# Side-chain replacements in a nanobody modeled against a Rhizobium DUF86 protein

The target is a DUF86 domain-containing protein from an unclassified Rhizobium.

Target sequence: MSEIDRLLDYLHRMQSAATQAIDFTRDLQPDAFERDTKTQMAVAMAFVLIGEAATRLSSRFPDFVADHPEIAWAKIRGMRDLIAHDYGELDMPVVWRTLKNELPVLIDLISQLHSRRMQGE

Starting nanobody, numbered sequentially along the chain: QVQLQESGGGLVQAGGSLRLSCAAAGRTSSIAGMGWFRQAPGKEREFVGTMYLRDGSTYYADSVKGRFIISRDNAKNTVYLQMNSLKPEDTAVYYCAAEGLLDLSVEGYDYWGQGTQVTVSS

This is the structural model for those sequences.
Amino acid sequence: MSEIDRLLDYLHRMQSAATQAIDFTRDLQPDAFERDTKTQMAVAMAFVLIGEAATRLSSRFPDFVADHPEIAWAKIRGMRDLIAHDYGELDMPVVWRTLKNELPVLIDLISQLHSRRMQGE
Amino acid sequence: QVQLQESGGGLVQAGGSLRLSCAAAGRTSSIAGMGWFRQAPGKEREFVGTMYLRDGSTYYADSVKGRFIISRDNAKNTVYLQMNSLKPEDTAVYYCAAEGLLDLSVEGYDYWGQGTQVTVSS
């Protein structure tokens, strides 16, 4: 697997997990999400997957990370650690706002980066 | 939720020193970074410095670099601003601010203190 193929794989993992989190909650209202512990755990696992891929990408491709400050790499990596070690500290109203306000922006940013690299950039 | 409380402001002579404290309460493990802003009368709020809590790295505005030092006490969820070689132009209300780990924007601070006055007399 080439280095570019590995980079694109990490970006895809982040995008796929973010999309899954949005799909899990597409038909929910905020109050329903706050009572739905199964969906909360599914979303939390999706967040862990985003953060794990970002961690591997950051370790392997530090220049790429430095070149793309529009993505909050350090926060995404820290999010994974928070969930893995301090799940009880997770504020579900904040998780909901991230799902609705931040993940769509992240998906769009990743799509732009993935398309550029597929074109040989 | 995170709540921030500043303390340590006051009146000090030019050339003197002052230490501000910011205590965080609530869901403090979700904080990515803590920093300081200031606002002088009639001016816009300006960045002073910040610390990323996972690795302790710091970044400062040019106007305070070398004079101000951010440190922390993790046991108390407290960040400090040590202000040395103070000048009259450092006179301002100083605000503590914190970034959340779950807010994935690269800009903006999610949580703010109420501010503490620092006055530097010549």
């Amino acid at each position: 697997m080439s280095e570019i193929d590995r980079l694109l794989d990490y970006l895809h993992r982040m995008q796929s997990a973010a999309t899954q989190a949005i799909d899990f909650t597409r038909d929910l209202q905020p109050d329903a999400f706050e009572r739905d512990t199964k969906t909360q755990m599914a979303v939390a696992m999706a967040f862990v997957l985003i953060g794990e891929a970002a961690t591997r990408l950051s370790s392997r491709f530090p220049d790429f990370v430095a070149d793309h400050p529009e993505i909050a790499w350090a926060k995404i990596r820290g999010m994974r650690d928070l969930i893995a070690h301090d799940y009880g500290e997770l504020d579900m109203p904040v998780v909901w706002r991230t799902l609705k306000n931040e993940l769509p922006v992240l998906i769009d940013l990743i799509s732009q980066l993935h398309s550029r690299r597929m074109q040989g950039e | 939720q995170v709540q921030l409380q500043e303390s340590g402001g006051g009146l000090v002579q030019a050339g003197g020193s002052l230490r501000l404290s910011c205590a965080a309460a609530g869901r403090t493990s979700s904080i990515a970074g803590m920093g300081w802003f200031r606002q002088a009368p009639g001016k816009e709020r300006e960045f002073v410095g910040t610390m990323y809590l996972r690795d302790g790295s710091t970044y400062y505005a040019d106007s305070v670099k070398g004079r101000f030092i951010i440190s922390r006490d993790n046991a108390k969820n407290t960040v400090y601003l040590q202000m040395n070689s103070l000048k009259p132009e450092d006179t301002a209300v100083y605000y503590c601010a914190a970034e959340g780990l779950l807010d994935l924007s690269v800009e903006g601070y999610d949580y703010w203190g109420q501010g503490t006055q620092v006055t530097v007399s010549s």

All structures here are computed, and the effects on binding are estimates that no experiment has checked.

## Ala32Asp

The first mutant puts an acid in place of Ala32, a residue of the nanobody's CDR1 that rests against target Lys75. By the model, it is less likely to bind than the starting design, which remains the reference. No reliable complex emerges. Although aspartate could in principle pair with lysine, the cost of partly burying its charge may outweigh that attraction.

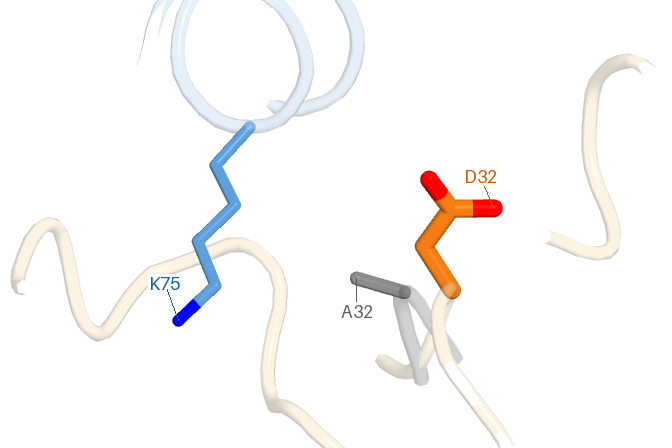
Ala32Asp beside target Lys75, with the old side chain in gray, the new one in orange and the target in blue. In every panel, a dashed line is a polar contact in that particular model; the text counts only contacts that most of the models share.

## Ala32Tyr

The same alanine, whose methyl group meets target Lys75, now becomes tyrosine. The model finds binding more likely, and this mutant becomes the reference. Tyr32 lies against target Ala74 as well as Lys75, probably because a flat ring can cover the lysine's hydrocarbon stem and reach its neighbor. Nanobody Tyr52 gives up its contacts with Ala74, while Ser29 and Leu101 gain contacts with target Asp86 and Leu82, respectively.

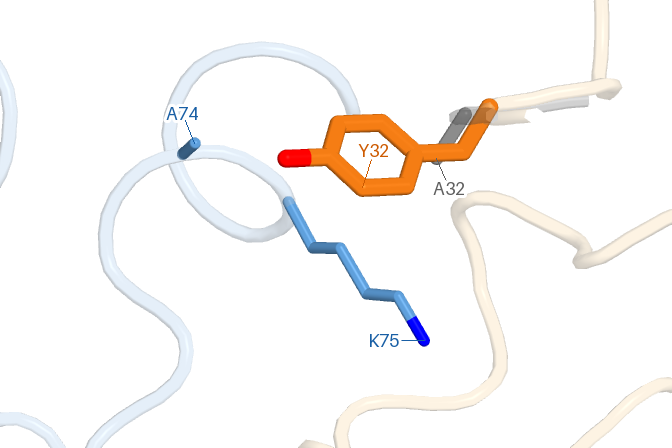
Ala32Tyr with target Ala74 and Lys75.

## Ser29Asn + Gly100Asn

Ser29 in CDR1 touches target Asp86 and Glu89, and Gly100 in CDR3 only grazes target Lys75. With asparagine at both positions, the nanobody is predicted to be more likely to bind, and both replacements enter the reference.

Asn29 hydrogen-bonds through its backbone to Glu89, and Asn100 reaches target Val94. Nanobody Tyr111 gains a hydrogen bond to target Asp91, although Arg27 loses contact with that residue and its bond to the Glu89 backbone. The new contacts may outweigh the losses, but neither replacement can be credited alone.

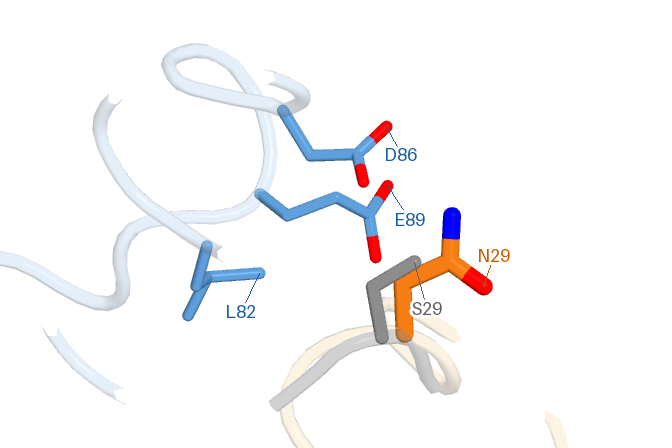
Ser29Asn with target Leu82, Asp86 and Glu89.

## Ser30Arg

Ser30 of CDR1, which brushes target Leu82 and Glu89, is replaced by arginine. Modeled binding becomes far less likely, so the reference stands. The model cannot place this nanobody with confidence. Despite the nearby glutamate, there may be too little room for a long, charged side chain.

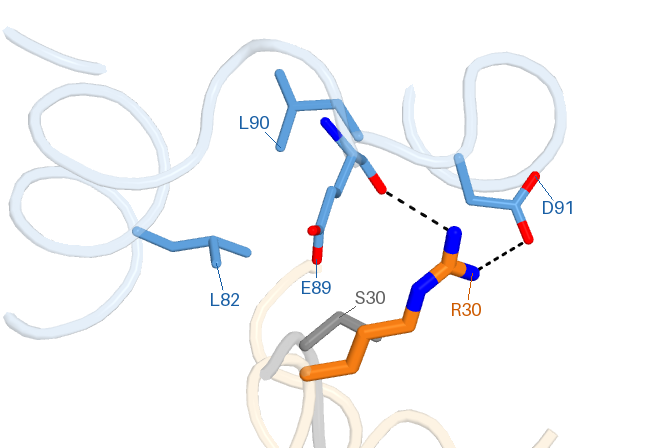
Ser30Arg near target Leu82, Glu89, Leu90 and Asp91.

## Tyr32Leu + Asn100Gly

This mutant exchanges the ring that covers target Ala74 and Lys75 for leucine, and returns Asn100, which touches target Val94, to glycine. It is much less likely to bind by the model and is set aside. No dependable binding arrangement is found, and this comparison alone cannot separate the loss of the ring from the added flexibility in CDR3.

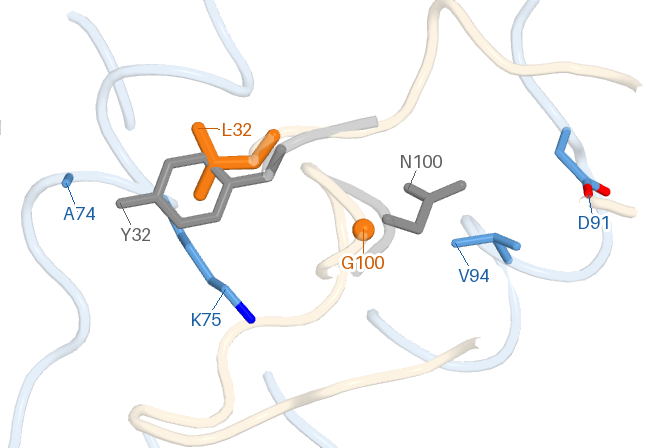
Tyr32Leu + Asn100Gly with target Ala74, Lys75, Asp91 and Val94.

## Leu102Ser + Val106Asp

Two hydrophobic CDR3 residues become polar. Leu102 sits against target Met79, Leu82 and Leu90 and bonds through its backbone to Thr98, while Val106 skims target Pro69, Glu70 and Ala72. The predicted likelihood of binding is essentially unchanged, and the reference is kept.

Ser102 retains the Met79 contact and the backbone bond, whereas Asp106 makes no consistent contact. Nanobody Asp103 also ceases to crowd the like charge of target Glu102, which may offset the lost hydrophobic packing.

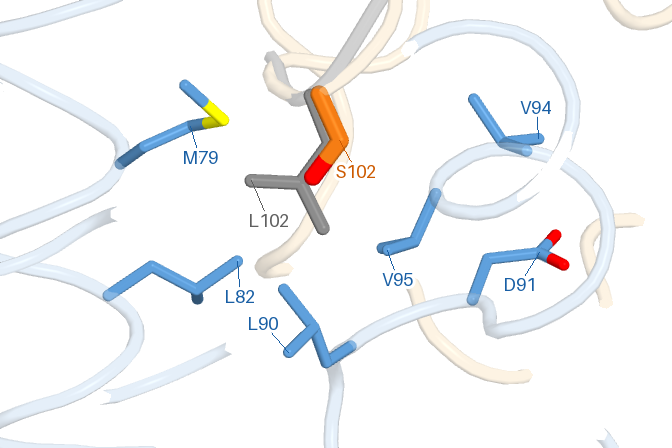
Leu102Ser with target Met79, Leu82, Leu90, Asp91, Val94 and Val95.

## Ser30Ile

Isoleucine takes the place of Ser30, with its light contacts to target Leu82 and Glu89. The model rates this mutant far less likely to bind, and serine stays. Ile30 only grazes Leu82, while neighboring contacts shift: nanobody Arg27 moves its hydrogen bond from the backbone of target Leu90 to that of Glu89, and Asn100 leaves target Val94. As with arginine, extra bulk may disturb CDR1, though the contacts do not explain so large a decline.

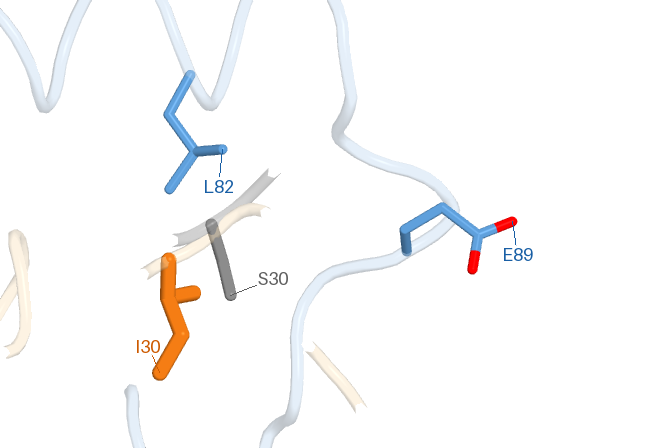
Ser30Ile with target Leu82 and Glu89.

## Asp103Val

Asp103 in CDR3 bonds through its backbone to target Lys75 and holds its carboxylate near target Glu102. Replacing it with valine makes binding more likely by the model, giving a new reference.

The backbone bond survives and the pairing of negative charges disappears, which plausibly explains the gain. Elsewhere, nanobody Arg27 recovers its bond to the target Glu89 backbone and Arg54 meets target Gly78, while Asn100 and Tyr111 lose their links to target Val94 and Asp91.

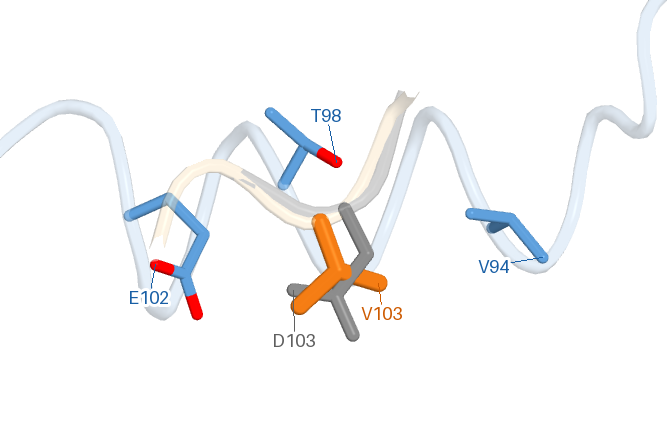
Asp103Val with target Val94, Thr98 and Glu102.

## Tyr32Gly + Tyr111Lys

Glycine replaces the tyrosine on target Ala74 and Lys75, and lysine replaces a CDR3 tyrosine that scarcely reaches target Val94. The mutant is far less likely to bind in the model's estimate, and neither replacement is retained. Neither new residue holds a steady contact, and nanobody Glu99 loses its salt bridge to Lys75, although Asn100 gains a backbone bond there. Weakened support around this lysine is a plausible cause, but Lys111 may also contribute.

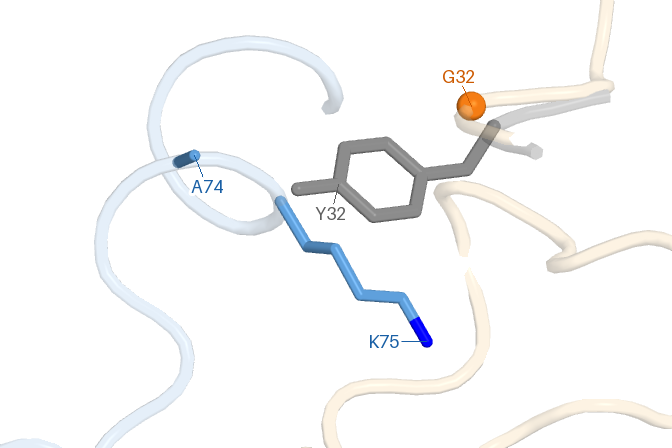
Tyr32Gly with target Ala74 and Lys75.

## Tyr32Ile

Here the ring on target Ala74 and Lys75 gives way to isoleucine. The predicted chance of binding falls sharply, leaving the reference as it is. The model finds no convincing complex, which suggests that hydrophobicity is insufficient here and that a branched side chain fits poorly where a flat ring lies well.

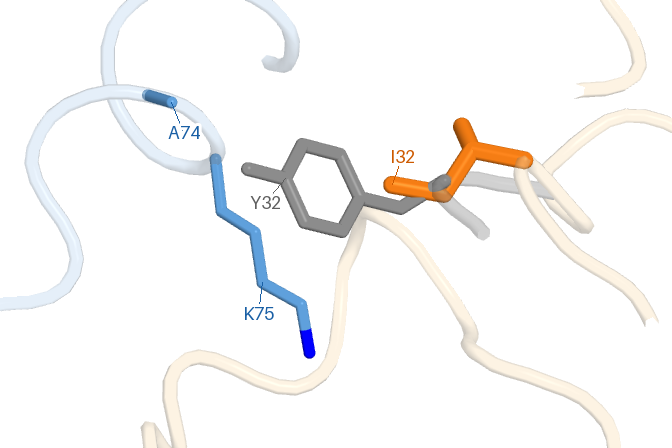
Tyr32Ile with target Ala74 and Lys75.

## Tyr32Leu

Leucine now replaces Tyr32 on its own, at the same contact with target Ala74 and Lys75. By the model, binding is much less likely, and tyrosine is kept. Once more there is no reliable complex, so leucine alone may have sufficed to spoil the earlier double mutant. Since the starting alanine supports a modeled interface, awkward shape probably matters in addition to the missing ring.

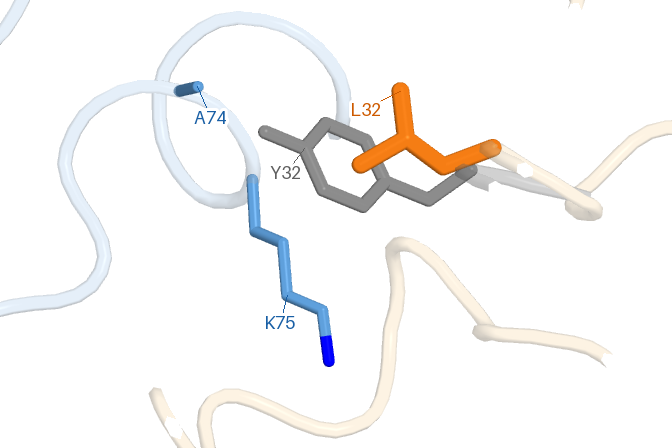
Tyr32Leu with target Ala74 and Lys75.

## Ser30Arg in the presence of Val103

In the current reference, Ser30 makes only a glancing contact with target Leu82. Arginine here leaves the nanobody far less likely to bind, according to the model, and is not adopted. Its placement on the target is again uncertain, consistent with a position that needs a small residue.

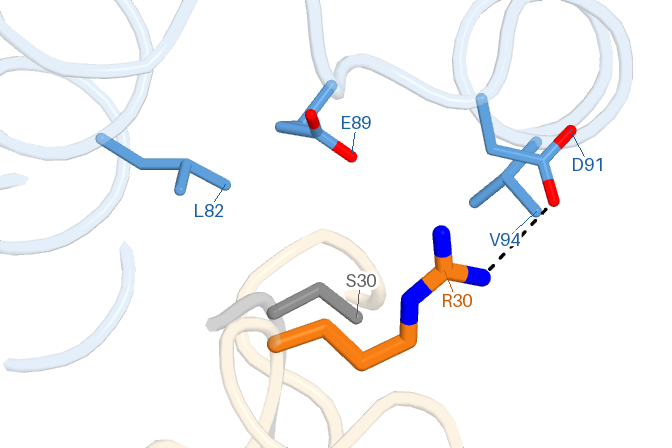
Ser30Arg near target Leu82, Glu89, Asp91 and Val94.

## Tyr32Phe + Ser105Arg

This mutant removes the hydroxyl from the ring on target Ala74 and Lys75 and puts arginine at CDR3 Ser105, whose backbone bonds to Lys75. The model judges it more likely to bind, and it becomes the reference.

Phe32 keeps both contacts, so the hydroxyl appears dispensable. Arg105 preserves the backbone bond and adds a salt bridge to target Glu102, while nanobody Leu104 stops touching that glutamate. The charge pair is an appealing explanation, though the two replacements are not tested apart.

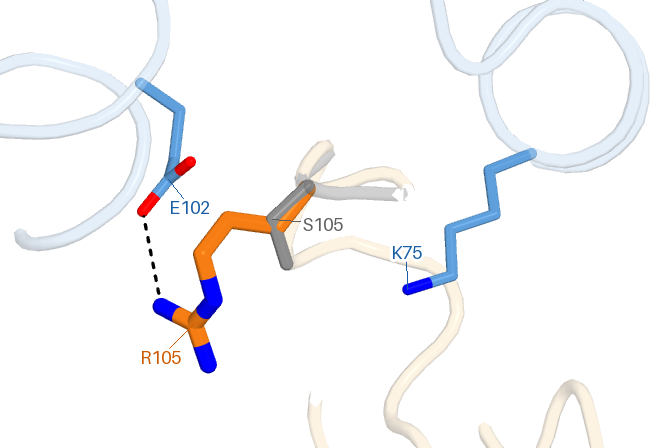
Ser105Arg with target Lys75 and Glu102.

## Arg27Ser + Leu104Trp

Arg27 in CDR1 bonds to the backbone of target Glu89 and lies against Glu89 and Asp91. Leu104 in CDR3 sits among target Lys75, Ile76, Met79 and Thr98. With serine and tryptophan in their respective places, modeled binding is far less likely, and the reference is unchanged.

Ser27 merely brushes Asp91. Trp104 extends to target Phe47, Glu102 and Leu103, but nanobody Leu102 and Val106 lose target Leu82 and Ile71, respectively. The large ring may displace CDR3, the missing arginine may loosen CDR1, or both.

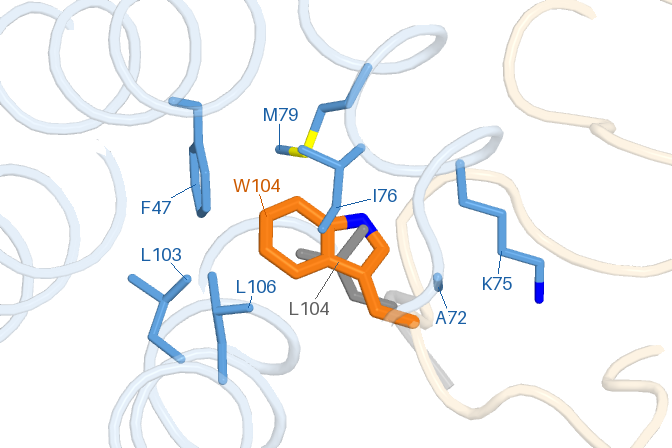
Leu104Trp with target Phe47, Ala72, Lys75, Ile76, Met79, Leu103 and Leu106.

## Leu102Phe + Val106Ile

Both replacements enlarge hydrophobic CDR3 residues. Leu102 contacts target Met79, Leu82, Leu90 and Val94, and Val106 lies along target Glu70, Ile71 and Ala72. The model considers this mutant much less likely to bind, so it is not carried forward.

Phe102 reaches target Phe47 and Ile83 but leaves Val94, while Ile106 keeps valine's partners. Nanobody Leu104 trades its contact with target Lys75 for one with Glu102. Added bulk may shift the loop, but the contacts do not establish which replacement is responsible.

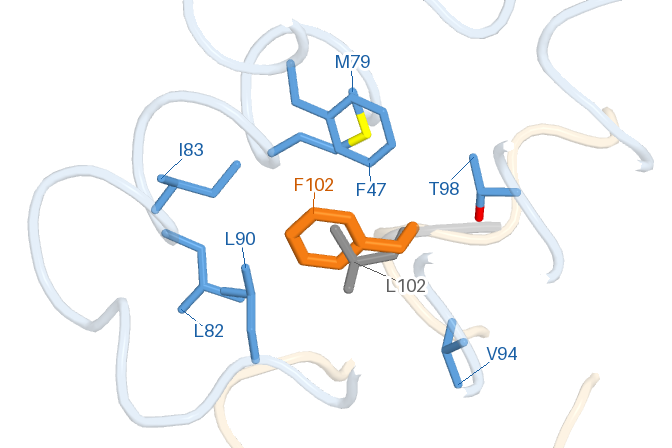
Leu102Phe with target Phe47, Met79, Leu82, Ile83, Leu90, Val94 and Thr98.

## The resulting design and what the target favors

The best design carries Ser29Asn + Ala32Phe + Gly100Asn + Asp103Val + Ser105Arg. By the model, it is far more likely to bind than the starting nanobody, and its interface is predicted with confidence.

Final sequence: QVQLQESGGGLVQAGGSLRLSCAAAGRTNSIFGMGWFRQAPGKEREFVGTMYLRDGSTYYADSVKGRFIISRDNAKNTVYLQMNSLKPEDTAVYYCAAENLLVLRVEGYDYWGQGTQVTVSS

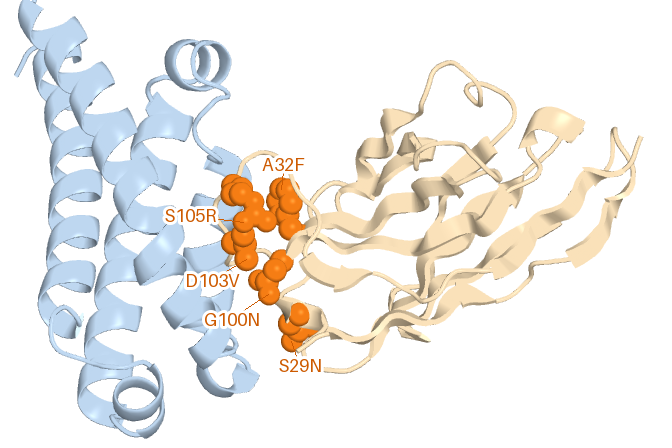
The whole final complex, with the target in pale blue, the nanobody in pale orange and the side chains that differ from the start as orange spheres.

The predictions favor a binder that surrounds target Lys75, with a flat aromatic ring at nanobody position 32, a salt bridge from Glu99 and backbone hydrogen bonds from positions 103 and 105. Nanobody leucines 101, 102 and 104 cover the hydrophobic surface around target Met79, although serine at 102 is tolerated alongside Asp106. Near target Glu102, the model prefers a neutral valine at 103, and the best design places arginine at 105. It also retains Arg27 against target Glu89 and Asp91, Arg54 paired with target Asp81, and the jointly introduced asparagines at 29 and 100.

The predictions argue against acidic or branched aliphatic side chains at 32, bulk at 30 and a negative charge at 103. Glycine at 32 and large aromatics at 102 or 104 also warrant caution, though each appears only with a second replacement. For those aromatics, reaching more of the target comes with a lower predicted likelihood of binding.